Side-chain replacements in a minibinder against a viral helicase domain

The target is the SF3 helicase domain of the RNA1 polyprotein of Grapevine chrome mosaic virus.

Target sequence: MKDLLELQKRMMRCGTVTGRRKEPVWIYLWGPSHCGKSNFMDVLGMALCKHFDLPYTVCGRNVKDSFFSGYMGQTIMEIDDLSSIKTDPPMEGELINLVSCKDYPLNMADVADKPIYFKSQFVISSSNQEDVPAGAGVRDISSYRSRKAALIEVRRKPGVIFDPDNA

Starting binder: MKRITGDTLRRLANGATKANAVPFPVNIREYPDGSLNAYIGDDPDAEPQHFRNREELADALADELDDRFAEIYRRRQ

A model of the two together, with the target as the first chain:
């Protein structure tokens, strides 16, 4: 058991031979609070993994944590409430490096985990903001915007009643 | 109809803007037993659909993904 776990950790510490990787697909969900963004984010991640025949594994990114705690090379990194609070370092800046074609070693708390390379194929984020807020520390806003593979507006359909007993 | 690959999705990344937003009107209610009612899409005449669990809803969405991402790609051209 411990030998297999240590081997897996060693494999995760390896970048690619060329130092380059396929850029993860970043899907950005935005819309008002309480419109179902988080539920849809989960369903969308499941659907993507089914569609592309990938294991449904998810790492939830805690933007208040400077370390990528719990990251183990999951298929999807989820980032809830992106840009809702100011972070240090800015998560928007980290996204420029995550959504890139160069190998990116992650900041891990345990020395035995350093470095672990970002290998997820999808980044799914949700935000109340369509775009990066002013003062977020993104110097090249055009480059940040262009990294989004899909920009999906999540909104409540007017007049739809899910539960007549709760209407 | 070909499945959309990661390379196709990466090409879409060249021009994400508000004008390329996919209208995904989503109204999802999950009940304590894990079942869901959901209304996904822009059809004004559609009724909410019932799903036994998130897996069943994800299956339904996965069948639509080719059309959804192909439409995003066309809009960006």
């Amino acid at each position: 058991m411990k030998d297999l776990l240590e081997l897996q950790k060693r494999m995760m510490r390896c970048g690619t031979v060329t130092g380059r990787r396929k850029e993860p697909v970043w899907i950005y969900l935005w819309g008002p609070s309480h419109c179902g963004k988080s539920n849809f984010m989960d369903v969308l991640g499941m659907a993507l993994c089914k569609h592309f025949d990938l294991p449904y594994t998810v790492c939830g990114r805690n933007v208040k944590d400077s370390f990528f705690s719990g990251y183990m090379g999951q298929t999807i990194m989820e980032i809830d409430d992106l840009s809702s609070i100011k972070t240090d370092p800015p998560m928007e800046g980290e996204l420029i490096n995550l959504v890139s074609c160069k190998d990116y070693p992650l900041n891990m708390a345990d020395v035995a985990d350093k470095p672990i390379y970002f290998k997820s194929q999808f980044v799914i984020s949700s935000s109340n903001q369509e775009d990066v807020p002013a003062g977020a520390g993104v110097r090249d806003i055009s480059s940040y915007r262009s990294r989004k593979a899909a920009l999906i507006e999540v909104r409540r359909k007017p007049g739809v009643i899910f539960d007549p007993d709760n209407a | 109809m070909k499945r959309i690959t990661g390379d196709t999705l990466r090409r879409l990344a060249n021009g994400a803007t508000k004008a390329n937003a996919v209208p995904f009107p989503v109204n999802i209610r999950e009940y304590p037993d894990g079942s869901l009612n959901a209304y996904i899409g822009d059809d004004p005449d559609a009724e909410p659909q019932h799903f036994r669990n998130r897996e069943e809803l994800a299956d339904a969405l996965a069948d639509e993904l080719d059309d959804r991402f192909a439409e995003i790609y066309r809009r960006r051209q």

All structures and changes in binding described here come from prediction, not measurement.

The first candidate carries p.Phe24Ile/p.Pro44Glu. In the starting binder, Phe24 rests against target Phe40 and Ile152, while Pro44 only grazes target Lys157. All told, the variant is predicted to bind about as well as the start, which remains the running best. Ile24 forms backbone hydrogen bonds with target Leu151 and Glu153 in a shifted pose, perhaps offsetting the lost aromatic packing.

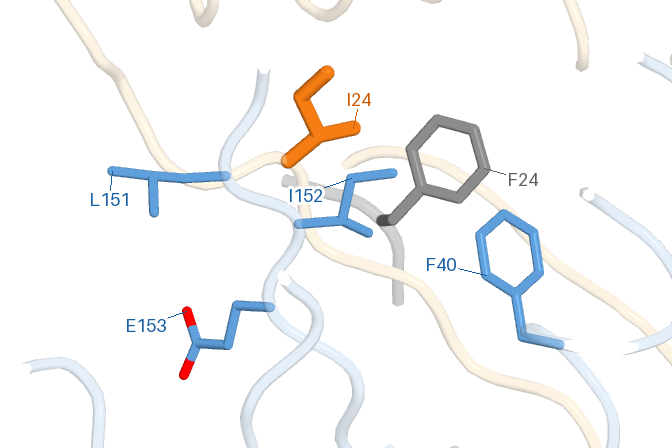
The p.Phe24Ile replacement, with the old side chain gray, the new one orange, and target Phe40, Leu151, Ile152 and Glu153 blue. Dashes in these pictures mark polar contacts in a single prediction; some don't hold up in repeat predictions, and the text doesn't count them.

In p.Arg3Leu/p.Tyr39Gln, the outgoing arginine touches target His51, and the tyrosine touches target Lys157, Val160 and Phe162. The model suggests that this variant binds about as strongly as the running best, and it is not kept. Both positions largely disengage, but the binder shifts and finds contacts elsewhere that may compensate.

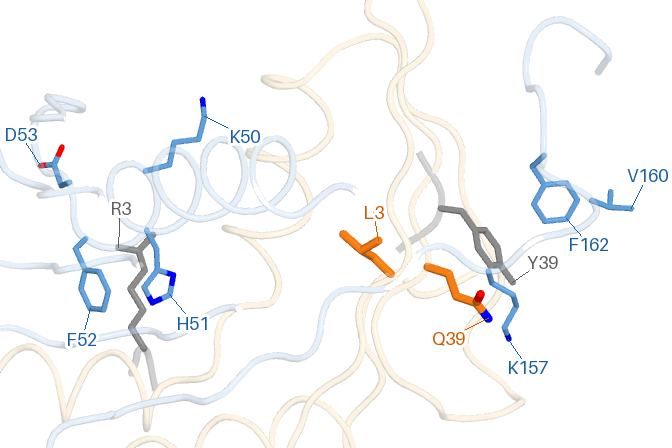
The p.Arg3Leu/p.Tyr39Gln replacements, with target residues including His51, Lys157, Val160 and Phe162.

Next comes p.Gly6Leu/p.Val22Ile/p.Val26Gly. Gly6, in the binder's first helix, scarcely reaches target Val25 and Phe52. Binder Val22 pairs with the backbone of target Leu151 and Glu153, and Val26 lies against target Phe40 and Val154. If we introduce all three, we see far tighter predicted binding, and this becomes the running best. Leu6 meets target Phe52 and Phe122, Ile22 adds contact with target Ile152, and Gly26 retains only a backbone bond to target Arg155. Better burial of nonpolar surface is a likely reason, though no replacement can be credited alone.

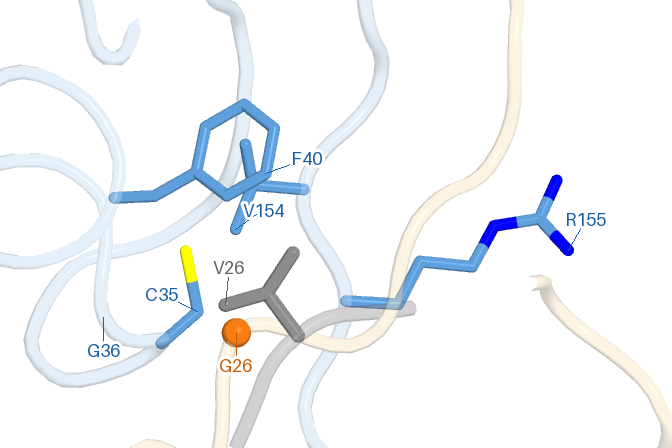
The p.Val26Gly replacement beside target Phe40, Val154 and Arg155.

The candidate p.Pro25Tyr/p.Glu55Asp alters a strand proline that brushes target Arg155 and Lys157, and a helical glutamate salt-bridged to target Lys50. All told, it is predicted to bind far more strongly, and both replacements are carried forward. Tyr25 lies along target Arg155, Arg156 and Lys157, while Asp55 preserves the bridge. An aromatic ring suits the long aliphatic stems of basic residues, which may contribute to the pair's gain.

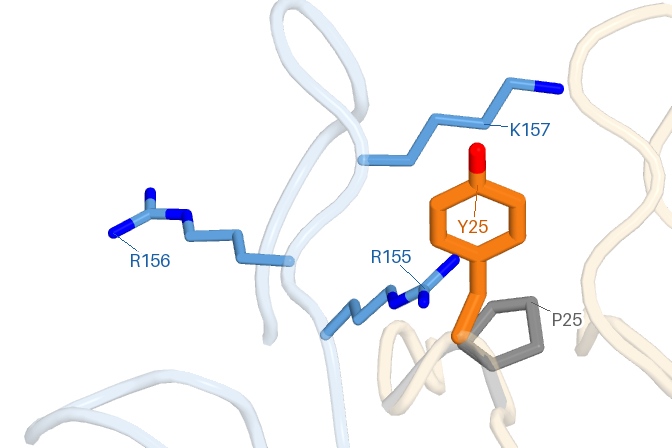
The p.Pro25Tyr replacement beside target Arg155, Arg156 and Lys157.

With p.Tyr25Pro/p.Leu57Gln/p.Ala62Thr, that tyrosine reverts, and two helical binder residues touching target Val43 and Ala47, respectively, also change. It seems from the prediction that the variant binds less strongly than the running best, so it is set aside. Pro25 reaches only target Lys157, Gln57 stays on target Val43, and Thr62 adds target Lys50. Losing the ring and putting polar groups against nonpolar ones could both be costly.

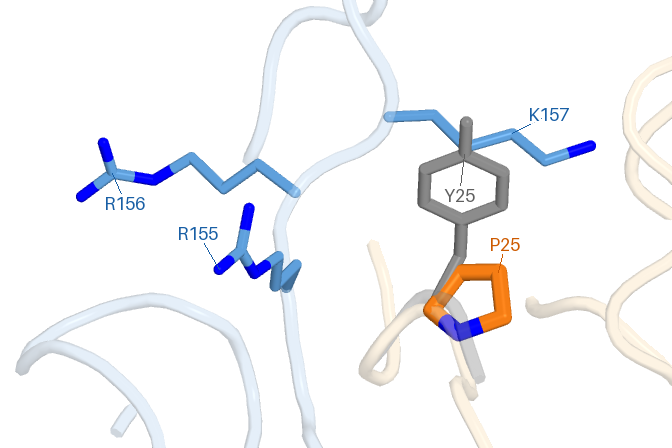
The p.Tyr25Pro replacement beside target Arg155, Arg156 and Lys157.

In p.Gly26Ser/p.Asn27Thr/p.Leu57Tyr, the outgoing glycine bonds to the backbone of target Arg155, the asparagine touches target Lys157 and Val160, and the leucine touches target Val43. If we make these replacements, computed binding is slightly tighter, giving a new running best. Ser26 hydrogen-bonds to the target backbone at Cys35 and Arg155 and nestles against Phe40 and Val154. Thr27 now leans on target Phe162, and Tyr57 still covers target Val43. A small hydroxyl group satisfying backbone partners may account for part of this modest gain.

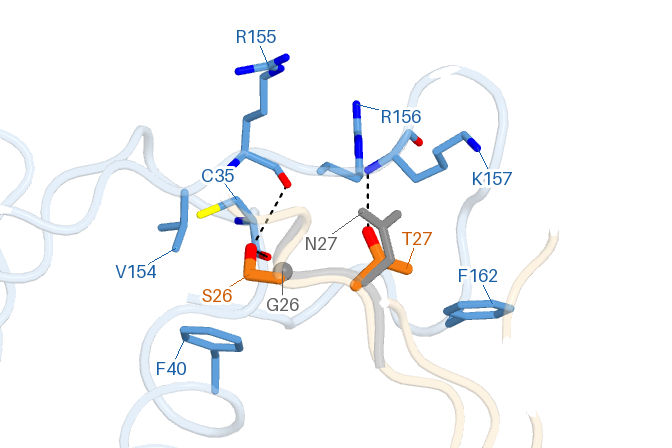
The p.Gly26Ser/p.Asn27Thr replacements among target Cys35, Phe40, Val154, Arg155, Lys157 and Phe162.

The candidate p.Leu6Ala/p.Ala13Leu/p.Tyr25Leu changes the leucine on target Phe52 and Phe122, an alanine skimming target Ser146 to Ala149, and the tyrosine spanning target Arg155 to Pro158. All told, it is predicted to bind more weakly and is dropped. Leu13 gains target Ala149, but Ala6 loses target Phe122, and Leu25 loses target Arg156 and Pro158. The reduced coverage of two patches probably outweighs the addition.

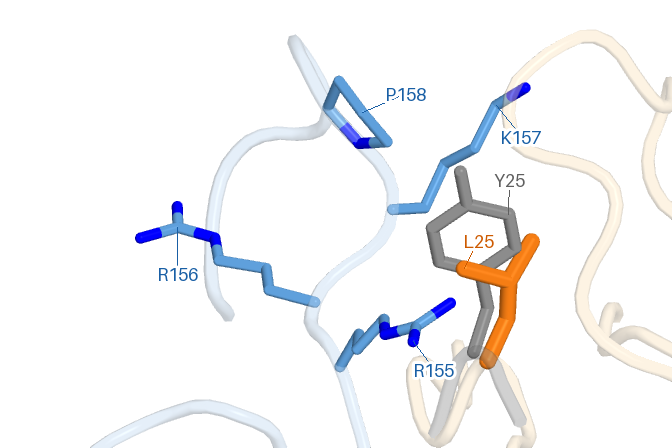
The p.Tyr25Leu replacement along target Arg155 to Pro158.

In p.Phe24Tyr/p.Arg54Asn, the original phenylalanine sits against target Phe40. The arginine forms a salt bridge with target Asp42 and a hydrogen bond with target Asn39, and touches target Val43 and Met46. The modelled variant appears to bind far less strongly than the running best, which stands. Tyr24 keeps its predecessor's contacts, whereas Asn54 loses both polar links. That loss, or the cost of burying a hydroxyl near target Phe40, could be responsible.

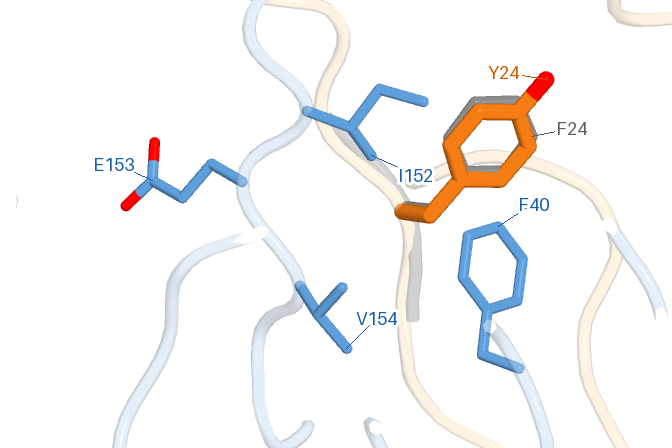
The p.Phe24Tyr replacement beside target Phe40, Ile152, Glu153 and Val154.

The pair p.Asp42Trp/p.Asp55Arg replaces two binder aspartates, the former only just touching target Arg155 and the latter bridging to target Lys50. If we introduce it, we see far looser predicted binding, and neither replacement is kept. Trp42 finds no lasting partner, and Arg55 lies on target Met46 with no salt bridge. Placing a positive charge near the target lysine is a plausible cause.

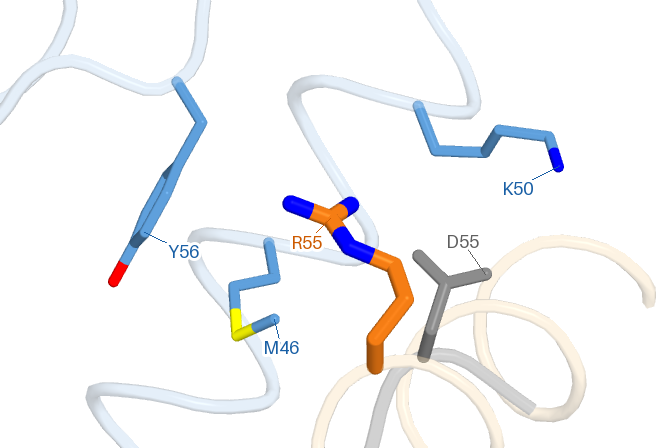
The p.Asp55Arg replacement near target Met46, Lys50 and Tyr56.

In p.Arg29Ile/p.Tyr39Leu/p.Asp55Met, the old residues contact target Phe162, Lys157 and Lys50, respectively. All told, the variant is expected to bind more weakly, leaving the running best unchanged. Ile29 hardly reaches the target, Leu39 stays on target Lys157, and Met55 trades the salt bridge for contact with target Met46. The missing charge pair is again a suspect, although it is not tested alone.

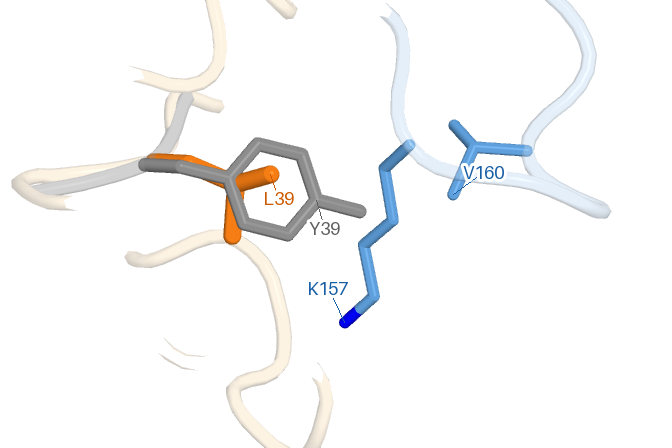
The p.Tyr39Leu replacement beside target Lys157 and Val160.

The candidate p.Lys2Arg/p.Lys18Pro concerns two binder loop lysines, the former without a stable partner and the latter on target Trp30. It seems from the model to bind about as strongly as the running best and is not adopted. Arg2 remains free and Pro18 touches target Glu130, suggesting that neither lysine is essential.

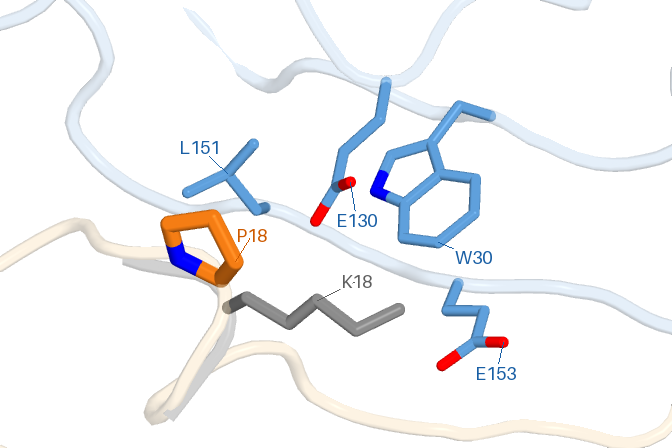
The p.Lys18Pro replacement near target Trp30, Glu130, Leu151 and Glu153.

In p.Arg29Ile/p.Ala46Tyr/p.Leu61Ile, the arginine touches target Phe162, the alanine's backbone bonds to target Lys157, and the leucine meets target Phe40, Val43 and Ala47. If we introduce these, predicted binding holds steady, and the running best stays. Ile29 now engages target Val160 and Asn166, Tyr46 keeps the backbone bond, and Ile61 loses target Val43. Gains and losses may cancel.

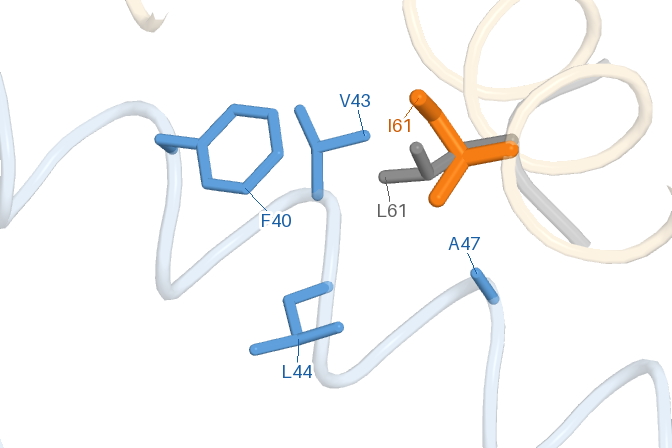
The p.Leu61Ile replacement facing target Phe40, Val43, Leu44 and Ala47.

With p.Pro44Trp/p.Arg54Tyr, the residues replaced are a proline whose backbone bonds to target Lys157 and the arginine linked to target Asn39 and Asp42. All told, computed binding is hardly different, and the candidate is not retained. Trp44 adds contact with target Pro158, while Tyr54 touches only target Val43. Either the tryptophan compensates or the arginine's polar links are dispensable, which would point to p.Phe24Tyr in the earlier large loss.

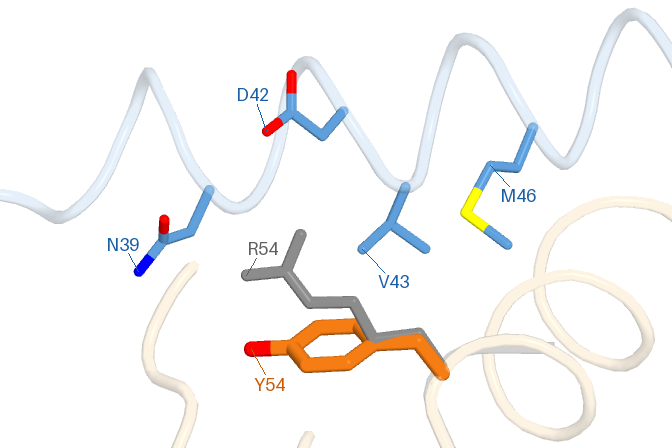
The p.Arg54Tyr replacement facing target Asn39, Asp42, Val43 and Met46.

The pair p.Tyr25Trp/p.Ser26Thr changes the ring lying along target Arg155 to Pro158 and the serine bonded to target Cys35 and Arg155. The prediction suggests binding about as strong as that of the running best, which is kept. Both new residues reproduce the old contacts, presumably because an aromatic face and a small hydroxyl-bearing side chain are conserved.

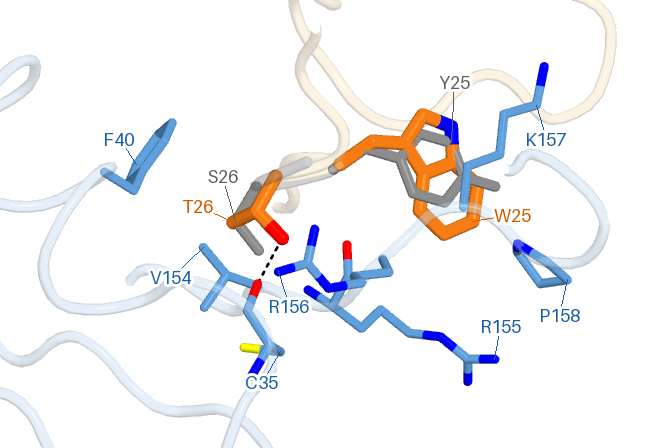
The p.Tyr25Trp/p.Ser26Thr replacements with target Cys35, Phe40 and Val154 to Pro158.

In p.Lys18Pro/p.Ser26Thr/p.Thr27Glu, the lysine touches target Trp30, the serine bonds to target Cys35 and Arg155, and the threonine contacts target Lys157 and Phe162. If we introduce the three, modelled binding is essentially unchanged, and they are not carried forward. Pro18 meets target Glu130 and Leu151, and Glu27 forms a salt bridge with target Arg156. Thr26 lacks the bonds to target Arg155, however, which may balance those gains.

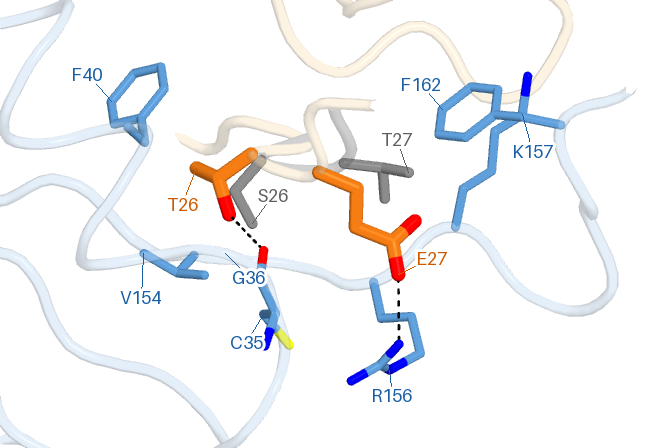
The p.Ser26Thr/p.Thr27Glu replacements among target Cys35, Phe40, Val154, Arg156 and Phe162.

The best design overall is predicted to bind far more strongly than the start, with a confidently modelled interface. It carries p.Gly6Leu/p.Val22Ile/p.Pro25Tyr/p.Val26Ser/p.Asn27Thr/p.Glu55Asp/p.Leu57Tyr.

Final binder: MKRITLDTLRRLANGATKANAIPFYSTIREYPDGSLNAYIGDDPDAEPQHFRNRDEYADALADELDDRFAEIYRRRQ

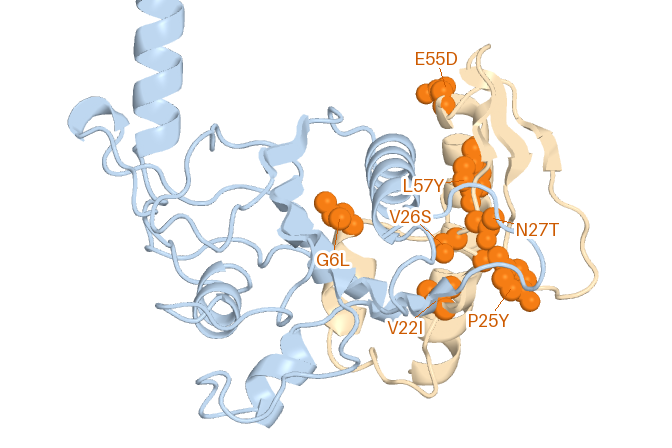
The whole final complex, with the target pale blue, the binder pale orange, and side chains that differ from the start as orange spheres.

Because the replacements come in groups, preferences at single positions are inferences. The predictions favor a binder whose residues 22 to 26 pair with the target backbone from Leu151 to Arg155. Along that stretch they favor an aromatic residue at 25, covering target Arg155 to Pro158, and a small residue at 26, with serine or threonine able to bond to target Cys35. On the binder helices, they favor a leucine-sized nonpolar side chain at 6 for target Phe52 and Phe122, an acid at 55 for target Lys50, and hydrophobic residues at 57 and 61 over target Phe40, Val43 and Ala47. Binder positions 2, 3, 18 and 44 appear tolerant. The changes to avoid, since they accompany weaker predicted binding, are shrinking residue 6, removing the ring at 25, placing a neutral or positive residue at 55, and combining tyrosine at 24 with asparagine at 54.